The target is a 3'-5'-specific ssDNA/RNA exonuclease from Campylobacterales.

Target sequence: MSISLIDTHCHINFFENAGDIALECEKTETHTIYVTTLPSQFNETFEYVKQLKYIYPSLGFHCLESEYNLEKEKKLFLKNIVKTKFIGEVGLDFSKRAIKSKKEQIEVFEFILENVRNRNKILNLHSAQAEDKVLNMLIQYDIKKAIFHWYSGKIGTLNKILDSGYYFSINSNMCKSKKGQNIISRLPKNKILVETDAPFINDLPYKNLNVYYYLSELWNLSLDEVRNIILRNFFNLQNSYDKLF

Starting binder sequence: SRSRSRVSSFSLRNARELVRRLRSTNSEARKRRYIRFARRFLEYIESLDDDDAEVLKVLMELSMALHQYSKSSKNRQRYLKEYEKTKRKLERR

The two are predicted to dock like this:
Amino acid sequence: MSISLIDTHCHINFFENAGDIALECEKTETHTIYVTTLPSQFNETFEYVKQLKYIYPSLGFHCLESEYNLEKEKKLFLKNIVKTKFIGEVGLDFSKRAIKSKKEQIEVFEFILENVRNRNKILNLHSAQAEDKVLNMLIQYDIKKAIFHWYSGKIGTLNKILDSGYYFSINSNMCKSKKGQNIISRLPKNKILVETDAPFINDLPYKNLNVYYYLSELWNLSLDEVRNIILRNFFNLQNSYDKLF
Amino acid sequence: SRSRSRVSSFSLRNARELVRRLRSTNSEARKRRYIRFARRFLEYIESLDDDDAEVLKVLMELSMALHQYSKSSKNRQRYLKEYEKTKRKLERR
């Protein structure tokens, strides 16, 4: 009856009951991007979800990961890149806690971008305190499709991201803070996606109505109108050239 | 809200569940996965700079688990220091 919910950023493999969560997304027709943080995690989980219609497994290589074999993970990235349109969670984090690995982060992100360019992939981006650098690298590698997850950067950089045609996924924490509210208010309706970042922030993908209620109030639209806009945005993000394949 | 915390009760419950799972598993693959998520939780919760008592207790639980289970001696020492720093914050309240 209801228009489908979406969640463009969920760490399903964190949950012990990951299989049950994935099946419930299927039952409720909740479109969920299943982000991973290492290629080996994608490799482990893909076989379990590849037949599901509403789960979109995403090949990740997260900038905050450590204590892994770089060459092994690069090989697994290359092995799996053909299996999915979705690349994420990837990006850069120049926060004080993460900045000391800046060089290694950039090297991995360059590897990712070099290998996804010209492949019509959709990137799901971590960009904490590195938003300008992430954007500049996307432009340098001519990346066409990306989602800026949980954006918290400057408004000037936000405007440049919008000018490049990229999307933003927002979560309930952004709806609760003055900074997040200011960012959301500046986003065109047709560039907004919804996420949980579960399990860190929010409830489960198929229960995440808080952002929809927030947008309903902000836009003075019914929940169904908001759901329809967000669902259309999700398909528009995917659709330009996917129909040719 | 009754809670002045910027960290949701959902996040705190998930962090505690993660610590419990890490301590109870014999699988090395699961241990590595849980260590990675515990690190992410610690970084997320710390980034909110929240001095609520329950938040500080969860930070201590995460830090101690990371101290106990991290593979490198450097990381084990790092997380013990994080635990002690957070403990002092809680005691000053």

All structures here are computer models, and every gain, loss or tie in binding is a prediction rather than a measurement.

## Variant 1: Arg40Ser

Arg40 lies in the binder's second helix. The starting design, our first baseline, cannot be placed reliably on the target, so this residue has no known partners.

Predicted affinity decreases. The shorter serine leaves the placement just as uncertain, and no contact explains the loss.

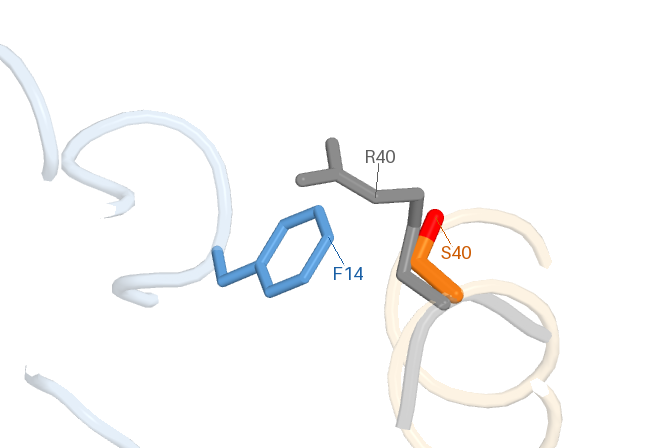
Arg40Ser near target Phe14, with the old binder overlaid on the new pose, the old side chain gray, the new one orange and the target blue. Throughout, dashed lines are the polar contacts of just the one model drawn; only those that persist from model to model count as bonds in the text.

## Variant 2: Leu18Trp/Phe37Leu

Binder Leu18 in helix 1 and Phe37 in helix 2 likewise have no dependable contacts.

The pair lowers predicted affinity. Both positions stay hydrophobic and the pose stays unresolved, so neither mutation can be singled out. The baseline remains the starting design.

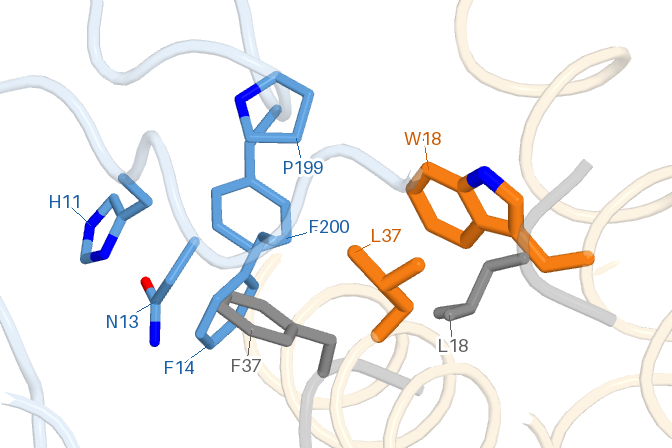
Leu18Trp/Phe37Leu with target His11, Asn13, Phe14, Pro199 and Phe200.

## Variant 3: Phe37Gln

The same binder phenylalanine, still without assignable partners, becomes a polar amide.

Predicted affinity increases, making this the baseline. A credible pose emerges, with Gln37 resting against target Phe14 and hydrogen bonding to the backbone of target Asn13. Neither phenylalanine nor leucine can form that bond, which may help fix the helix in place.

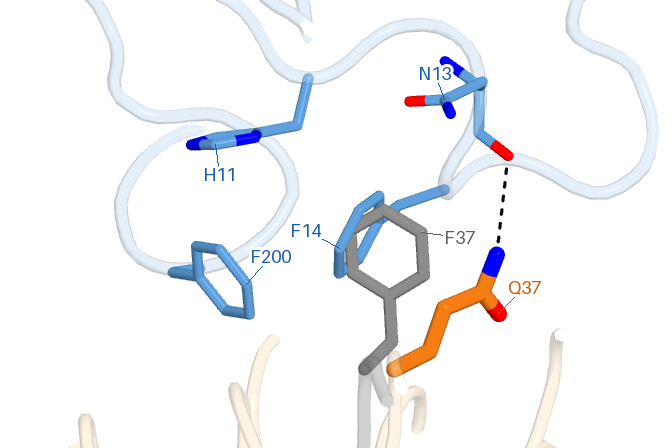
Phe37Gln with target His11, Asn13, Phe14 and Phe200.

## Variant 4: Phe10Asp

In helix 1, binder Phe10 lies against target Pro199, Asn202 and Asp203.

Predicted affinity increases sharply, and Asp10 is carried forward. It touches target Asp203, although neighboring negative charges should repel, so its own contacts do not explain the gain. Elsewhere, binder Arg33 gains a salt bridge to target Glu16 while binder Arg40 loses one to target Glu89. Removing the bulky ring may let the binder settle differently.

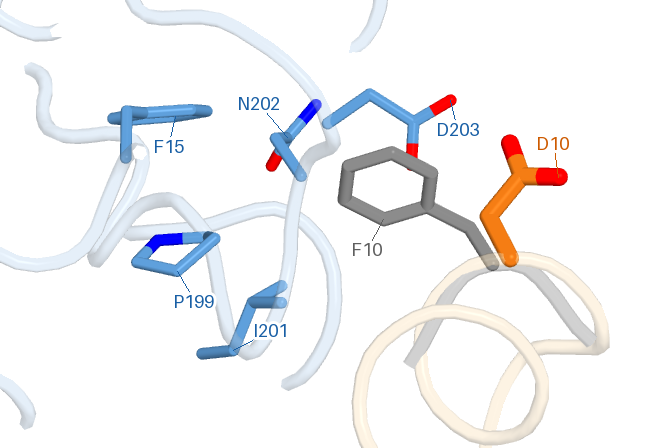
Phe10Asp with target Pro199, Ile201, Asn202 and Asp203.

## Variant 5: Glu43Asp

Binder Glu43, in helix 2, leans on target Leu64.

Shortening it by one carbon raises predicted affinity and updates the baseline. Asp43 keeps the leucine contact and adds a salt bridge to target Arg97. The charge is unchanged, so the benefit probably comes from where the carboxylate now sits.

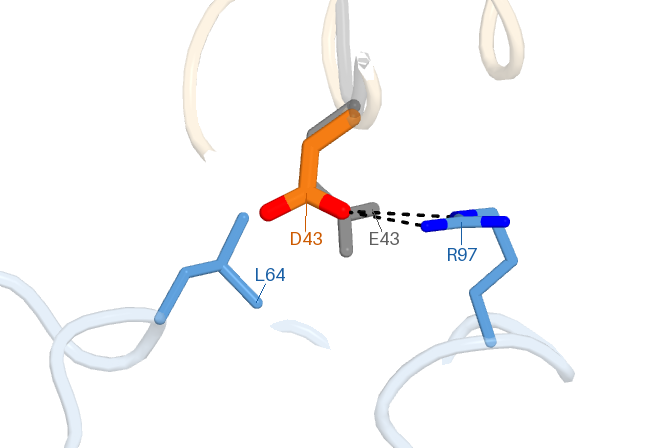
Glu43Asp with target Leu64 and Arg97.

## Variant 6: Arg39His

On the same helix, binder Arg39 forms a salt bridge with target Glu67.

Predicted affinity decreases steeply, so arginine stays. His39 hydrogen bonds to the backbone of target Leu64, but it is shorter and mostly uncharged, and the bridge disappears. Binder Ser8, Asp10 and Arg13 also lose contacts with target Ile201 or Asp203, suggesting that Arg39 helps orient the whole binder.

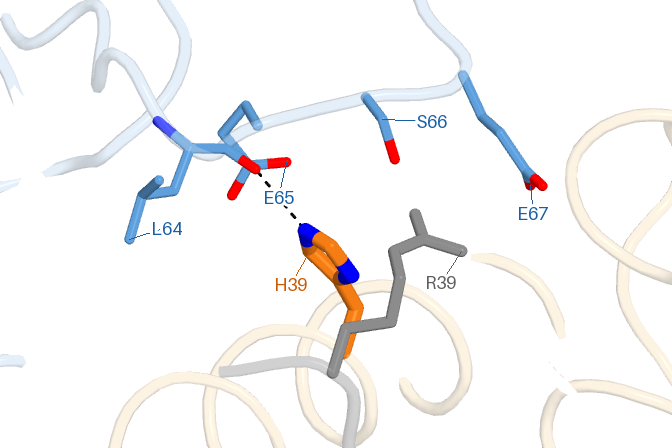
Arg39His with target Leu64, Glu65, Ser66 and Glu67.

## Variant 7: Tyr44Val

Binder Tyr44, in helix 2, contacts target Trp150, Phe200 and Ile201 and hydrogen bonds to target Asn173.

Predicted affinity is essentially unchanged, and the baseline keeps tyrosine. Val44 gives up target Ile201 and Asn173 but still reaches both aromatic rings, so a small hydrophobic group appears sufficient. Elsewhere, binder Arg39 gains a bond to the backbone of target Ser66, and binder Arg33 loses its salt bridge.

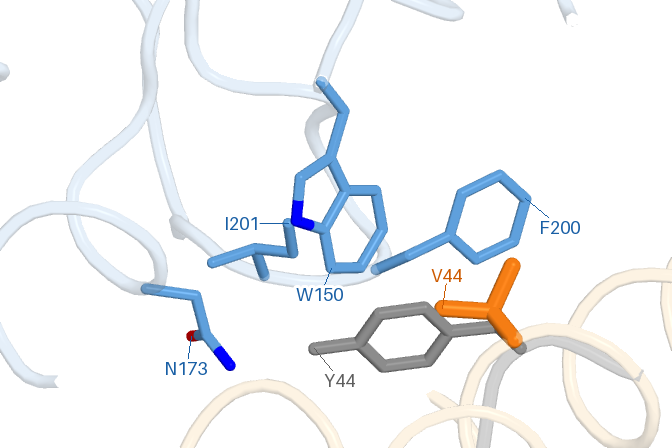
Tyr44Val with target Trp150, Asn173, Phe200 and Ile201.

## Variant 8: Ser11Ala/Phe41Gln

Binder Ser11, in helix 1, hydrogen bonds to the backbone of target Phe200. Binder Phe41, in helix 2, sits against target Pro199 and Phe200.

A large decrease in predicted affinity follows, and both mutations are dropped. The binder no longer has a reliable placement. Losing a hydroxyl and a hydrophobic ring together plausibly releases this target loop, though their shares cannot be separated.

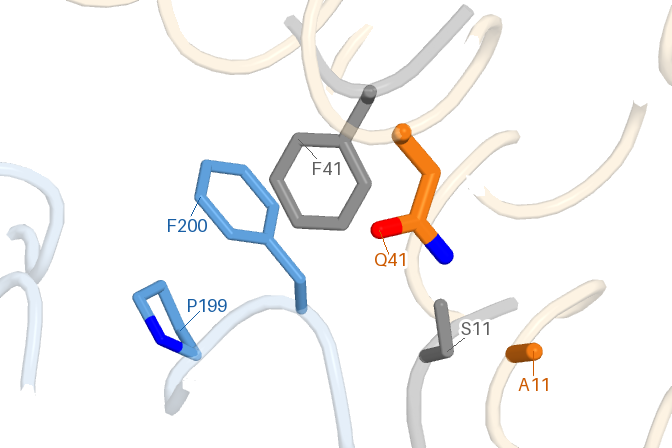
Ser11Ala/Phe41Gln with target Pro199 and Phe200.

## Variant 9: Phe41Trp/Glu46Ile

Both binder sites are in helix 2, where Phe41 touches target Pro199 and Phe200, and Glu46 touches target Arg97.

Predicted affinity decreases greatly, leaving the baseline as it was. Trp41 keeps the same partners, Ile46 has no consistent one, and binder Ser8 and Asp10 lose their contacts. The larger ring may displace the binder, the missing acid may weaken attraction to target Arg97, or both.

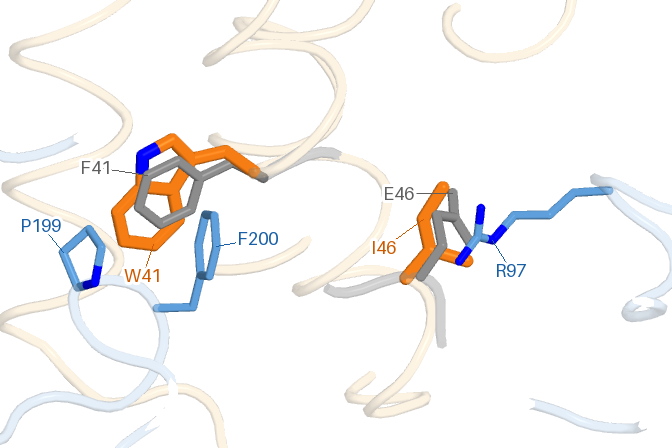
Phe41Trp/Glu46Ile with target Arg97, Pro199 and Phe200.

## Variant 10: Ser5Gly/Arg30Lys

Ser5, in the binder's N-terminal loop, only grazes target Ser177. Binder Arg30, in helix 2, is similarly marginal at target Glu16.

Predicted affinity increases, and both mutations join the baseline. The new residues remain peripheral, but binder Arg4 now lies against target Trp150 and Ser152, while binder Tyr44 loses its bond to target Asn173. Glycine's flexibility may let the loop rearrange, although a contribution from Lys30 cannot be excluded.

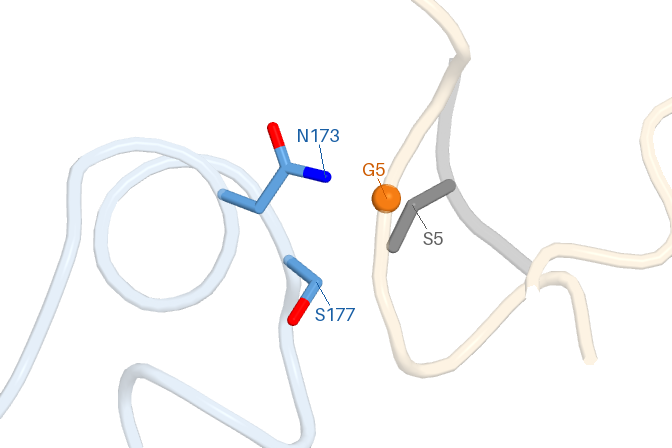
Ser5Gly with target Asn173 and Ser177.

## Variant 11: Tyr44Val/Leu48Met

Binder Tyr44 now touches target Trp150, Phe200 and Ile201. One helical turn along, binder Leu48 also meets target Trp150.

This combination increases predicted affinity and becomes the baseline. Val44 contacts both aromatic residues, and Met48 stays on the tryptophan. Binder Arg4 gains a hydrogen bond to the backbone of target Trp150, and the backbone of binder Arg6 gains one to target Asn173.

Valine alone was neutral earlier, but the loop has since changed. The gain could reflect methionine's adaptable shape, extra room for the loop, or both.

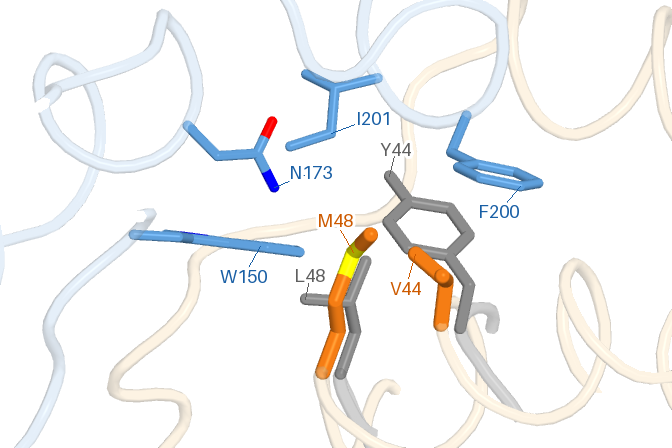
Tyr44Val/Leu48Met with target Trp150, Asn173, Phe200 and Ile201.

## Variant 12: Arg21Asn/Arg39Trp

Binder Arg21, in helix 1, rests against target Glu16, while binder Arg39 pairs with target Glu67.

Predicted affinity decreases markedly, and both arginines are retained. Asn21 hardly reaches its partner, and Trp39 trades the salt bridge for contact with target Leu64. Binder Glu46 gains a bridge to target Arg97, but binder Asp43 ends up near the like-charged target Asp93. The histidine result makes position 39 a likely contributor, though two positive charges go at once.

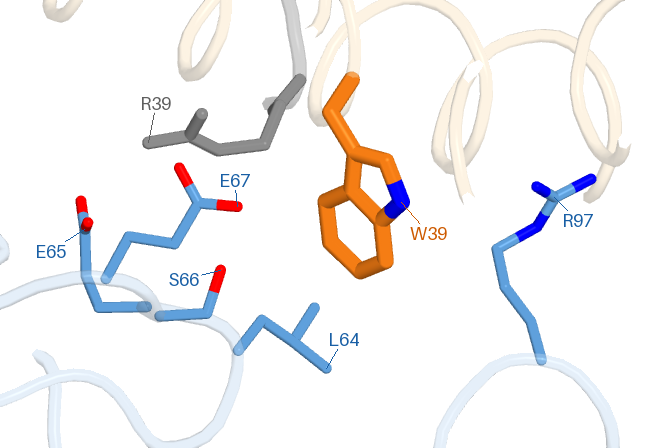
Arg39Trp with target Leu64, Glu65, Ser66, Glu67 and Arg97.

## Variant 13: Ser3Gln/Glu46Lys

Ser3, in the binder's N-terminal loop, touches target Lys179 and hydrogen bonds through its backbone to target Ser177. Binder Glu46 adjoins target Arg97.

The result is a decrease in predicted affinity, so neither is kept. Gln3 merely brushes target Lys179, and binder Arg4 loses its bond to target Trp150. Lys46 puts a positive charge beside target Arg97. Both a loosened loop and repulsion are plausible causes.

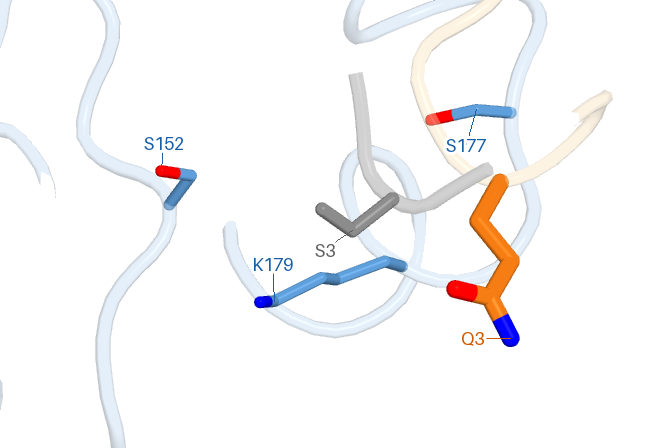
Ser3Gln with target Ser152, Ser177 and Lys179.

## Variant 14: Ser3Gly/Ser72Asp

Binder Ser3 contacts target Ser177 and Lys179, and binder Ser72, in a later loop, hydrogen bonds to target Glu67.

Predicted affinity holds steady, as does the baseline. Gly3 loses the lysine contact but preserves the backbone bond, which needs no side chain. Asp72 sits against target Glu67 despite their like charges. Either both mutations are tolerated or their effects cancel.

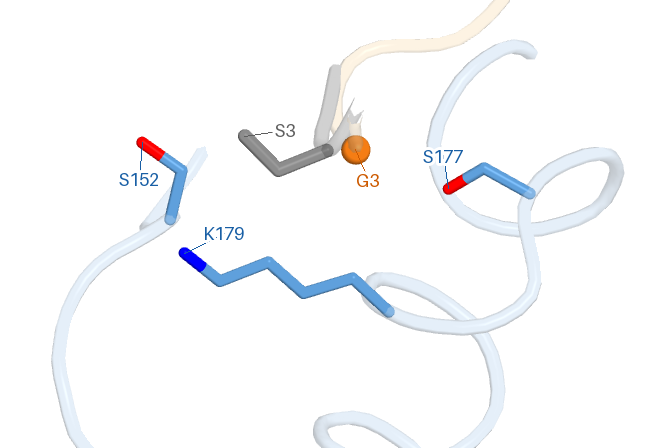
Ser3Gly with target Ser152, Ser177 and Lys179.

## Variant 15: Arg4Thr

In the N-terminal loop, binder Arg4 lies along target Trp150 and hydrogen bonds to its backbone, while its own backbone bonds to target Asn173.

With threonine, predicted affinity decreases, so Arg4 stays. Thr4 only skims target Ser177, Lys178 and Lys179, and binder Ser3 loses its contacts. Binder Arg2 moves onto target Trp150 and Ser152 without making up the loss. The long side chain at position 4 seems to hold the loop in register.

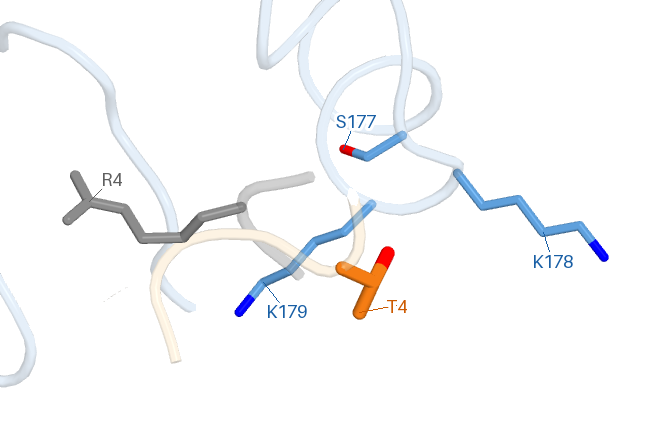
Arg4Thr with target Ser177, Lys178 and Lys179, the old binder overlaid on the new pose.

## Variant 16: Tyr34Lys/Arg40Leu

In helix 2, binder Tyr34 hydrogen bonds to target Glu16. Binder Arg40 touches target Phe14 and Phe200 and hydrogen bonds to target His62.

Predicted affinity stays about level, and the pair is not adopted. Lys34 forms a salt bridge with target Glu16, and Leu40 contacts target Phe14, Leu64 and Phe200. Each may supply a comparable interaction, with leucine standing in for arginine's hydrocarbon stem.

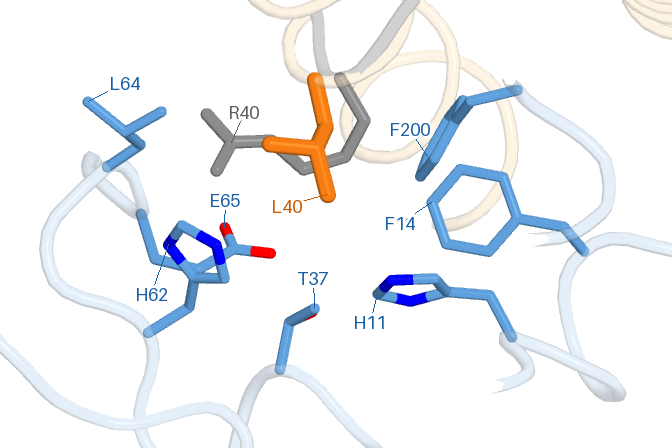
Arg40Leu with target Phe14, His62, Leu64 and Phe200.

## Variant 17: Arg2Tyr

Binder Arg2, near the chain's tip, makes only glancing contact with target Ser177.

There is no appreciable change in predicted affinity or any update to the baseline. Tyr2 is equally peripheral, which probably explains the tolerance.

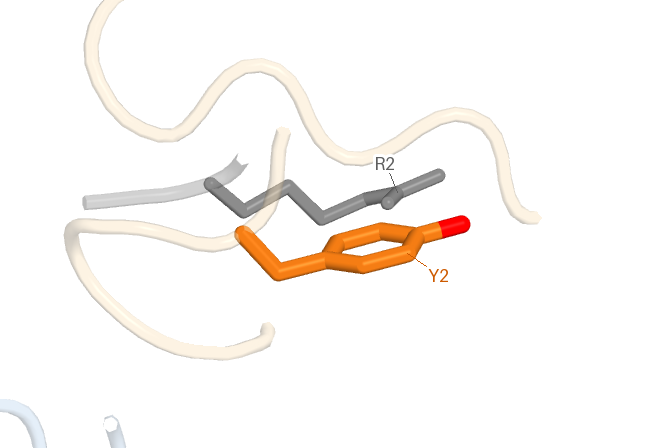
Arg2Tyr, with no target residue close enough to be drawn.

## The final design

Variant 11 is the best overall, with a confidently modelled interface and far higher predicted affinity than the start. It carries Ser5Gly/Phe10Asp/Arg30Lys/Phe37Gln/Glu43Asp/Tyr44Val/Leu48Met.

Final binder sequence: SRSRGRVSSDSLRNARELVRRLRSTNSEAKKRRYIRQARRFLDVIESMDDDDAEVLKVLMELSMALHQYSKSSKNRQRYLKEYEKTKRKLERR

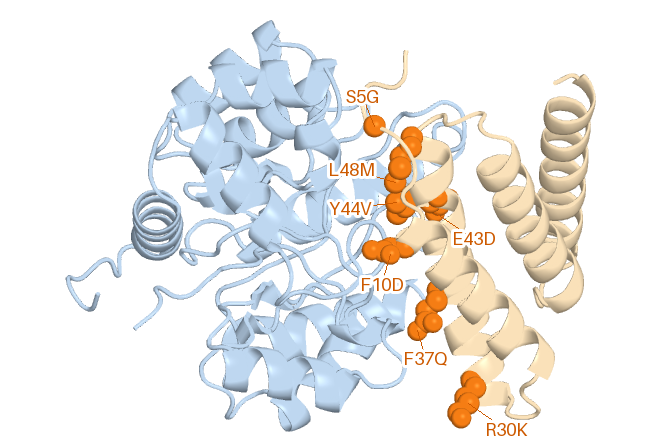
The final complex, with the target pale blue, the binder pale orange and side chains that differ from the start as orange spheres.

The predictions favor a binder whose second helix covers target Pro199, Phe200 and Trp150 with hydrophobic side chains: phenylalanine at 41, valine at 44 and methionine at 48. Binder position 40 accepts arginine or, alongside Lys34, leucine.

Around this core, they favor binder Arg39 facing target Glu67, Asp43 and Glu46 facing target Arg97, and Gln37 and Ser11 bonding to the target's backbone. Aspartate is preferred over phenylalanine at binder position 10, for reasons the contacts leave unclear. In the binder's N-terminal loop, Arg4 should reach target Trp150, with small residues at 3 and 5.

The clearest things to avoid are replacing binder Arg39 with a ring and shortening Arg4. Changing binder Phe41 or removing the acid at 46 also looks risky, although those mutations were only examined in pairs.